Client: The target is a cupin domain-containing protein from Longimicrobium sp.: MKRLSADPPAARAERPSTAVLHDEANVRVIAFHLLPGQQVPPHHSAGTVLVHVVSGTGTLRGDGAEETLGPGESAVYAPGETHSIQCGEGGPLHFLAIISPRPG

The starting binder is a nanobody, numbered sequentially along its chain: QVQLVESGGGLVQAGGSLRLSCAASGRTFSSYDMGWFRQAPGKEREFVAAISSSGGSTYYADSVKGRFTISRDNAKNTVYLQMNSLKPEDTAVYYCAASNIGLGGGLLYLFVDYWGQGTQVTVSS

The predicted pose of the binder on its target:
Amino acid sequence: MKRLSADPPAARAERPSTAVLHDEANVRVIAFHLLPGQQVPPHHSAGTVLVHVVSGTGTLRGDGAEETLGPGESAVYAPGETHSIQCGEGGPLHFLAIISPRPG
Amino acid sequence: QVQLVESGGGLVQAGGSLRLSCAASGRTFSSYDMGWFRQAPGKEREFVAAISSSGGSTYYADSVKGRFTISRDNAKNTVYLQMNSLKPEDTAVYYCAASNIGLGGGLLYLFVDYWGQGTQVTVSS
Repeated sequence: MKRLSADPPAARAERPSTAVLHDEANVRVIAFHLLPGQQVPPHHSAGTVLVHVVSGTGTLRGDGAEETLGPGESAVYAPGETHSIQCGEGGPLHFLAIISPRPG
Repeated sequence: QVQLVESGGGLVQAGGSLRLSCAASGRTFSSYDMGWFRQAPGKEREFVAAISSSGGSTYYADSVKGRFTISRDNAKNTVYLQMNSLKPEDTAVYYCAASNIGLGGGLLYLFVDYWGQGTQVTVSS
């Protein structure tokens, strides 16, 4: 059993900050910390992507859908689904991206 | 930590070809998205190409599409840039880049974690 950090990576003004919390063949876990005005731009993964919001509010966009998520809420992106995550204006967004299998 | 070392730069006539190599050190090369950027004198560093950690996805700047090809050999911890039909405007220092978050290569331009020292490419008319 490996305990993962609950703390966001330190914020960066010039881009979303990130930390790889876990990386194995079957799964990669990445922590993101976005400031207002930042986003993870539209992109896709070959694997399934679970996004779990730890704190703050984010607008998540996928194929034909847009959802605003807050703490404790999650969304799943299908393989190949284009997705983006926009930080809300009310403060920083901390979320986990759990990607299975490991991207690549 | 990852160290990136570029090679294969040089002087070439317009219309010619060069192949750049980037040797990476580190245990986790196969988990990194890799790519190439370039910087001409007096200009900002710009994205050229990216490749996902497995090599399954590639991305190119519009100015190089159809002329440049990125590839990787994970057994050799090496990424390559084949540059064909070179033009004088391709003259720049070319930098190898790596991202440890491994989002599939499409966002490499935003998430570079490691840079090489660069190799000069000069294309004469």

Consultant: All structures and outcomes here come from computational prediction, not from measurement.

Client: Tell me whether Gly102Ile, in the binder's CDR3, leaves binding better or worse.

Consultant: Worse, by prediction. The glycine's backbone hydrogen-bonds to target Arg28. With isoleucine, no reliable binding arrangement emerges, so perhaps a side chain fits poorly here.

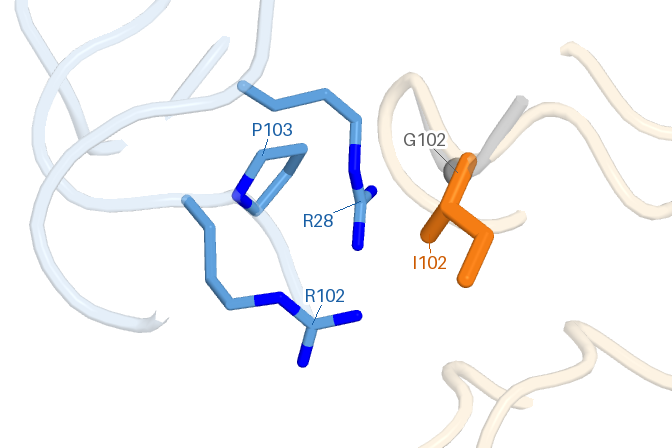
Gly102Ile near target Arg28, Arg102 and Pro103, with the old side chain gray, the new one orange and target residues blue. Only one of the repeated predictions is pictured each time, with dashes for its possible hydrogen bonds; a bond that most other predictions lack is treated as absent in the text.

Client: Is the Asn100Asp variant, also in CDR3, a stronger binder than the starting design?

Consultant: Yes, predicted to be much stronger. Asparagine only grazes target Val20. Aspartate, similar in size but negatively charged, forms a salt bridge with target Arg15, and binder Ile101 now rests against that arginine too. This becomes the working design.

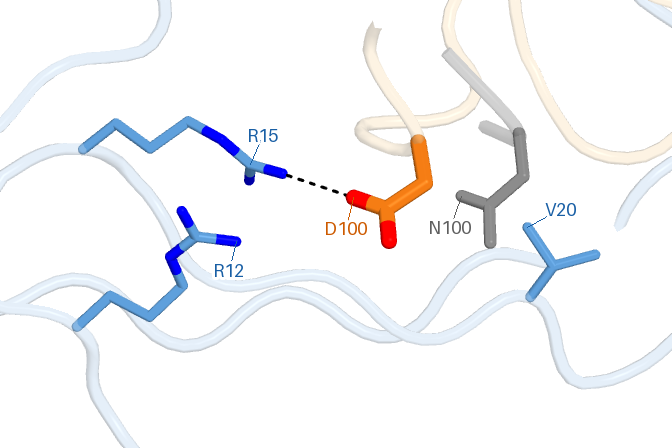
Asn100Asp with target Arg12, Arg15 and Val20.

Client: I suggest that Gly102Gln would impair recognition of the target. True?

Consultant: True, predicted recognition suffers badly. Glutamine keeps the backbone bond to target Arg28 and adds contact with target Val20, but binder Ile101 loses its packing on Arg15. With two different side chains faring poorly, this position seems to need glycine's small size or flexibility.

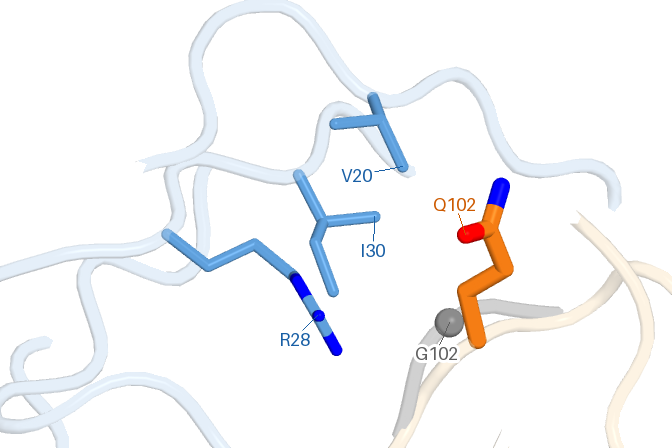
Gly102Gln with target Val20, Arg28 and Ile30.

Client: Over in CDR2, does Ser52Arg leave the nanobody holding the target better or worse than the working design?

Consultant: Much worse, as modelled. Serine lightly brushes Gly104, the last residue of the target chain, while the arginine variant has no dependable placement. A long, positive side chain may be hard to accommodate there.

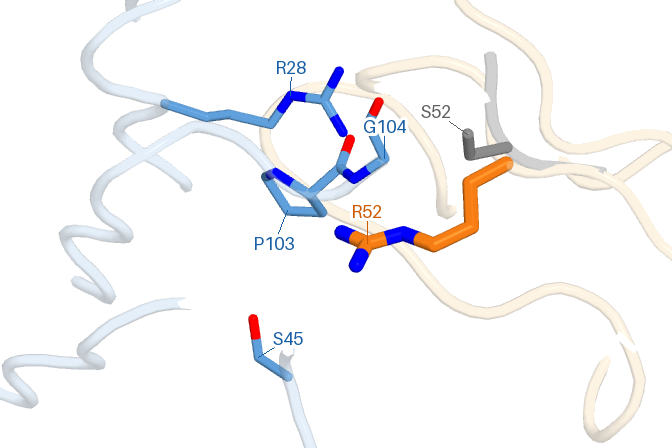
Ser52Arg laid onto the earlier design's pose, with target Arg28, Ser45, Pro103 and Gly104.

Client: Is Asp100Phe stronger than the working design?

Consultant: No, it is expected to be far weaker. An uncharged ring cannot replace the salt bridge to target Arg15, and the complex becomes uncertain. Aspartate beats both asparagine and phenylalanine, which points to the value of its charge.

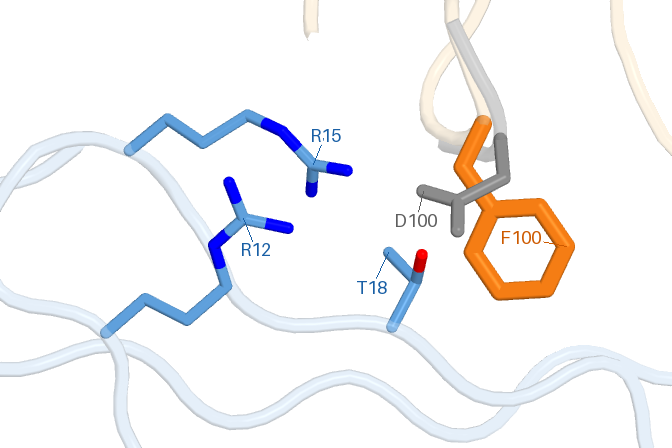
Asp100Phe laid onto the earlier design's pose, with target Arg12, Arg15 and Thr18.

Client: Would it be true to say that Leu110Pro, in CDR3, impairs recognition?

Consultant: Yes, severely, in the prediction. Proline lies against target Pro41 as leucine does, but the binder shifts. It gains contacts with target Ile30, His43 and His44, while losing the Asp100 salt bridge and Ile101's hold on target Arg15 and Thr18. Proline's restricted backbone may reshape the loop.

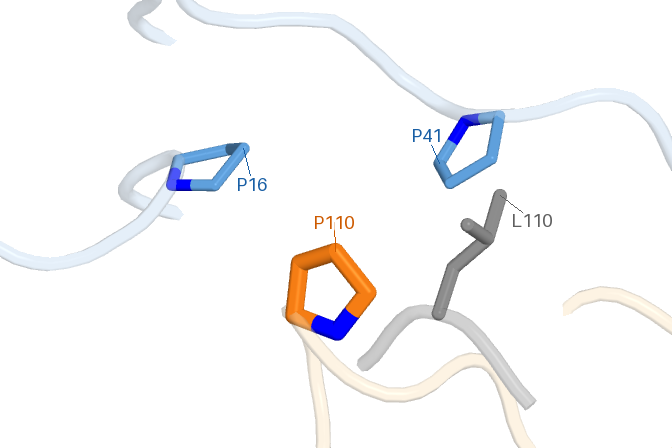
Leu110Pro with target Pro16 and Pro41, the old binder laid onto the new pose.

Client: Tell me whether Ser52Phe improves or worsens binding.

Consultant: Computed binding is far worse. In place of serine's light touch on target Gly104, there is no trustworthy arrangement at all. Arginine and phenylalanine differ chemically, so their shared bulk is the likely problem.

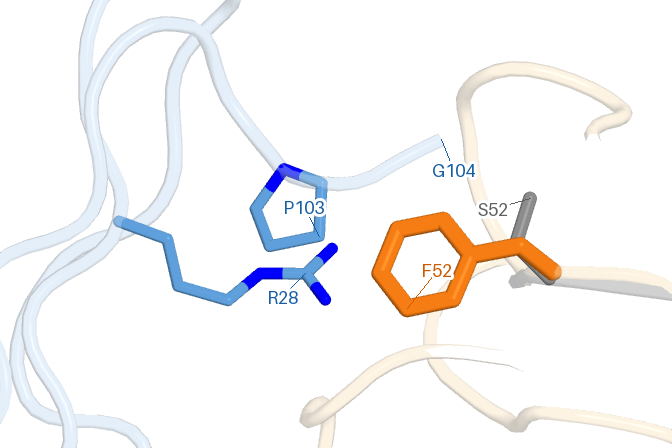
Ser52Phe with target Arg28, Pro103 and Gly104.

Client: Does Ile101Val give a stronger binder?

Consultant: No, a much weaker one is predicted. Isoleucine lies against target Arg15, and its backbone hydrogen-bonds to target Thr18. Valine, one carbon smaller, contacts Thr18 and Ile30 instead. The binder moves, breaking the Asp100 salt bridge and taking its Phe111 off target Pro41. The extra carbon may help position the loop.

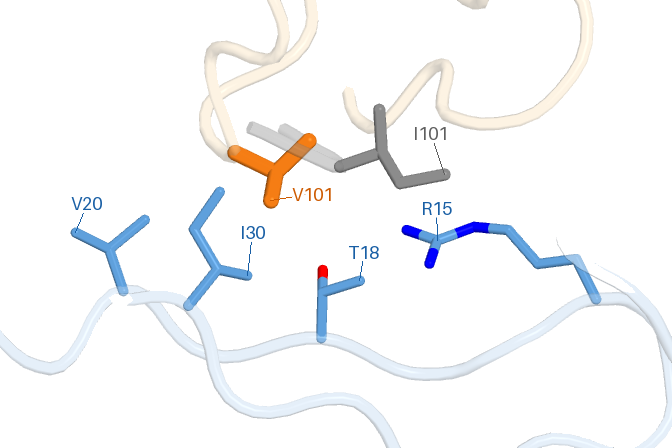
Ile101Val with target Arg15, Thr18, Val20 and Ile30.

Client: Gly104Ser, in the binder's CDR3, would impair recognition. True?

Consultant: True, and the modelled loss is large. The glycine skims target Pro103, whereas serine skims target His44, and binder Leu107 comes away from target Pro41. Even a small side chain may disturb this stretch of the loop.

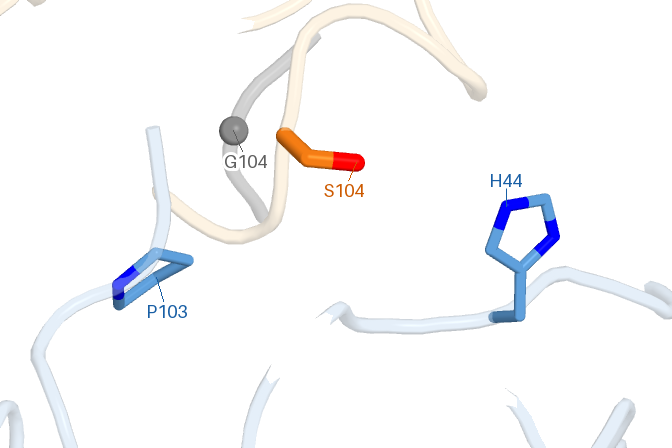
Binder Gly104Ser with target His44 and Pro103.

Client: With Ser52Gly, does the nanobody bind better or worse?

Consultant: Better, according to the prediction. Position 52 still only brushes target Gly104, but its neighbors benefit. Binder Ser53 and Ser54 gain backbone-to-backbone hydrogen bonds with that residue, and Ser54 also bonds to the backbone of target Pro103. Removing the side chain probably lets CDR2 settle against the target's tail. The working design now carries Asn100Asp and Ser52Gly.

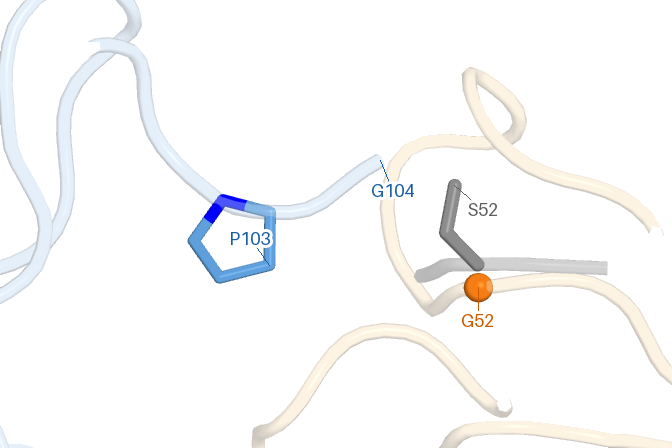
Ser52Gly with target Pro103 and Gly104.

Client: Is the Asp113Phe variant, in CDR3, stronger than that?

Consultant: No, its predicted binding is far weaker. Aspartate forms salt bridges with target Arg12 and Arg15, and phenylalanine can only lean against them. Binder Asp100 loses its salt bridge too, and Ile101 trades target Arg15 and Thr18 for Phe32. The contacts around Arg15 appear to depend on one another.

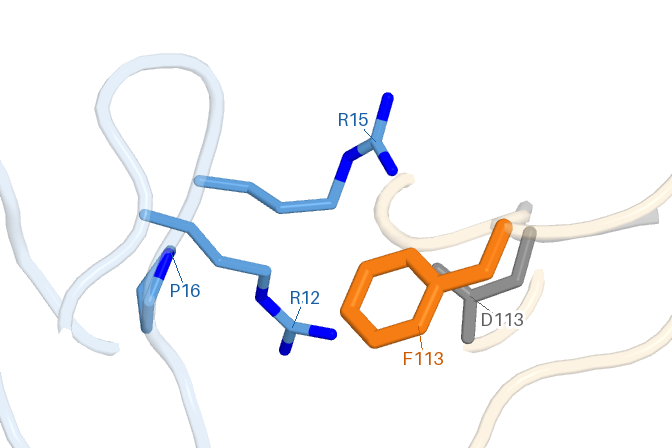
Asp113Phe with target Arg12, Arg15 and Pro16.

Client: Suppose I say that Ser53Lys, in CDR2, impairs recognition. Is that true?

Consultant: True, recognition is expected to decline. Serine hydrogen-bonds to target Arg28. Lysine keeps the backbone bond to target Gly104 and gains a salt bridge with target Asp23, but it puts a positive charge beside Arg28. Repulsion and the lost hydrogen bond plausibly outweigh the new pairing.

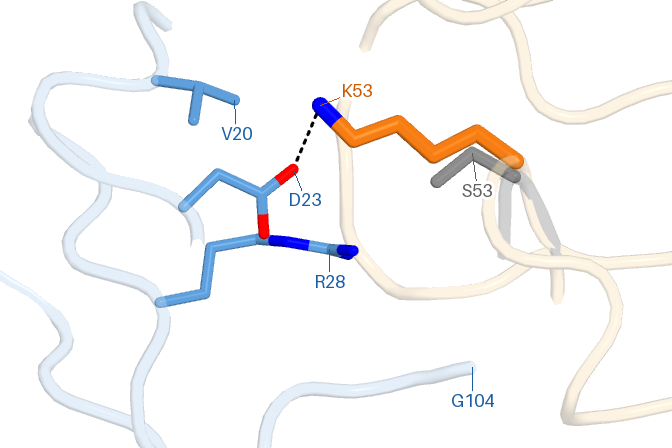
Ser53Lys with target Val20, Asp23, Arg28 and Gly104.

Client: Tell me whether Leu110Glu leaves binding better or worse.

Consultant: Much worse, as computed. Glutamate still contacts target Pro41, but the binder repositions. Its Leu108 meets target Pro41 and His43, while Ser53 and Ser54 lose backbone bonds to the target's tail. Both replacements tried here shift the binder, suggesting that leucine's shape and nonpolar surface help seat it.

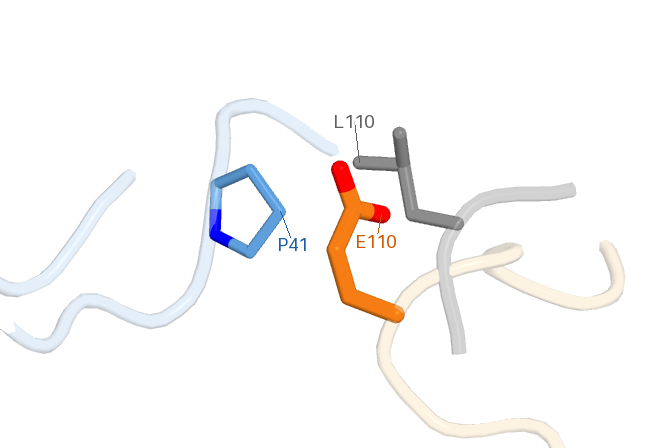
Leu110Glu with target Pro41.

Client: Does the binder's Gly104Gln substitution strengthen binding?

Consultant: No, the prediction is far weaker. Glycine has only glancing contact with target Arg28, Pro103 and Gly104. Glutamine hydrogen-bonds to the backbone of target His44 and presses against Ser45 and Pro103, but binder Ser53 and Ser54 each lose a bond to the tail. As with serine, adding a side chain costs contacts elsewhere.

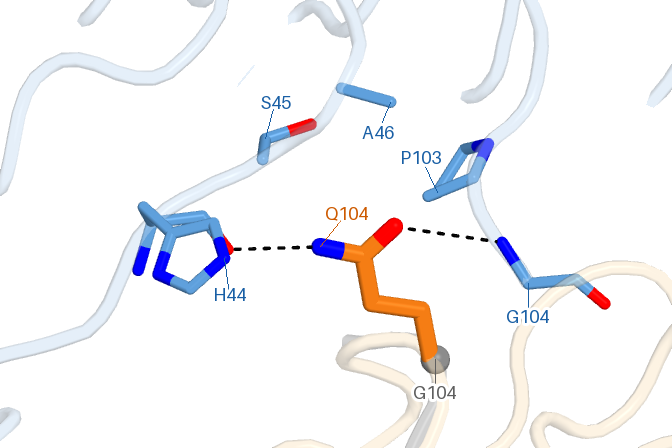
Binder Gly104Gln with target His44, Ser45, Ala46, Pro103 and Gly104.

Client: True or not: Ser54Asp, in CDR2, would impair recognition?

Consultant: True, the predicted impairment is large. Serine hydrogen-bonds to the backbone of target Pro103 and Gly104, while aspartate merely grazes target Ala46 and Gly104. The binder shifts and, despite some new contacts, loses Ser53's bond to target Arg28 and the Asp100 salt bridge. Aspartate lacks serine's hydroxyl donor, which may explain the poor fit.

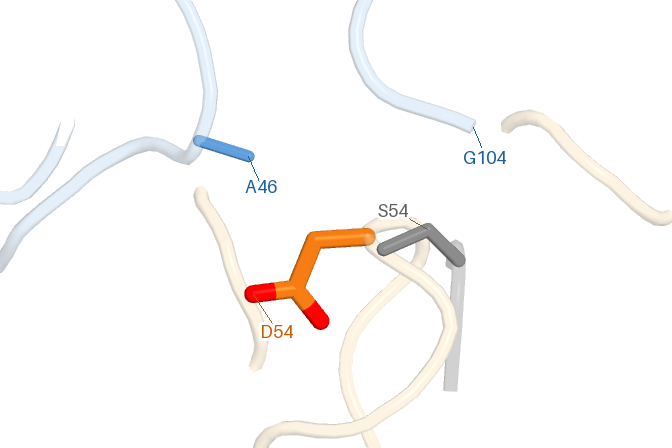
Ser54Asp with target Ala46 and Gly104, the old binder laid onto the new pose.

Client: Tell me whether the nanobody binds the target better or worse with Gly106Ile, in CDR3.

Consultant: Better, as modelled. Glycine has no consistent contact with the target, whereas isoleucine nestles against target His43 and His44. That added packing apparently outweighs the loss of binder Ser54's bond to target Pro103. The substitution is kept.

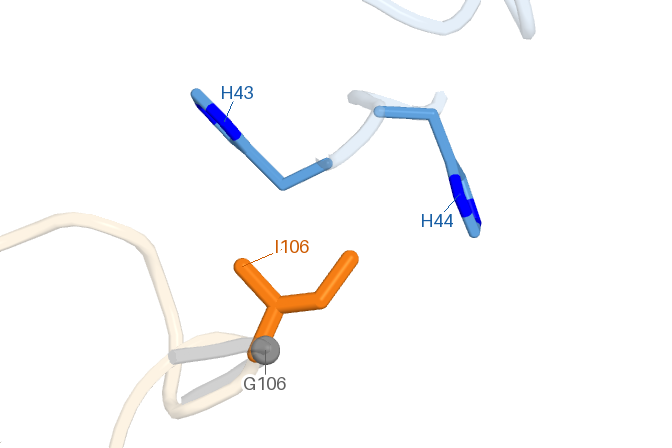
Gly106Ile with target His43 and His44.

Client: Which design is best overall?

Consultant: The one combining Ser52Gly, Asn100Asp and Gly106Ile. Its modelled interface is confident, and it is predicted to bind far better than the starting design.

Its sequence is: QVQLVESGGGLVQAGGSLRLSCAASGRTFSSYDMGWFRQAPGKEREFVAAIGSSGGSTYYADSVKGRFTISRDNAKNTVYLQMNSLKPEDTAVYYCAASDIGLGGILLYLFVDYWGQGTQVTVSS

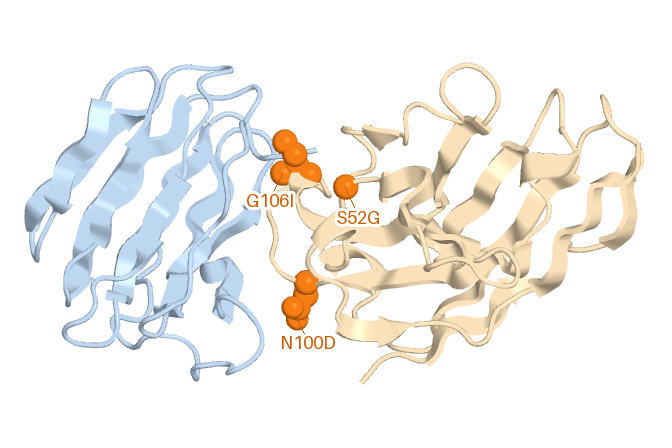
The final complex, with the target pale blue, the binder pale orange and the side chains that differ from the start as orange spheres.

Client: So what does this target want from a binder?

Consultant: The predictions favor negative charge facing its arginine patch, with binder Asp100 pairing with target Arg15, and Asp113 with both Arg12 and Arg15. Between them in sequence, they favor isoleucine at binder 101, against target Arg15, and leucine at 110, against target Pro41.

Further nonpolar side chains, binder Leu103, Ile106, Leu107 and Phe111, cover target Pro16, Phe32, Pro41, His43 and His44. Of these positions, only 106 is tested by a step.

Near target Arg28 and the tail, small residues are favored: glycine at binder 52, 102 and 104, and serine at 53 and 54 for hydrogen bonding.

The predictions argue against enlarging those glycines, putting positive charge beside target Arg28, placing aspartate at binder 54, or swapping the Arg15-facing aspartates for aromatic rings. Shortening Ile101, or putting proline or glutamate at 110, also fares poorly. A new contact often comes at the expense of established ones, so judge each substitution across the whole interface.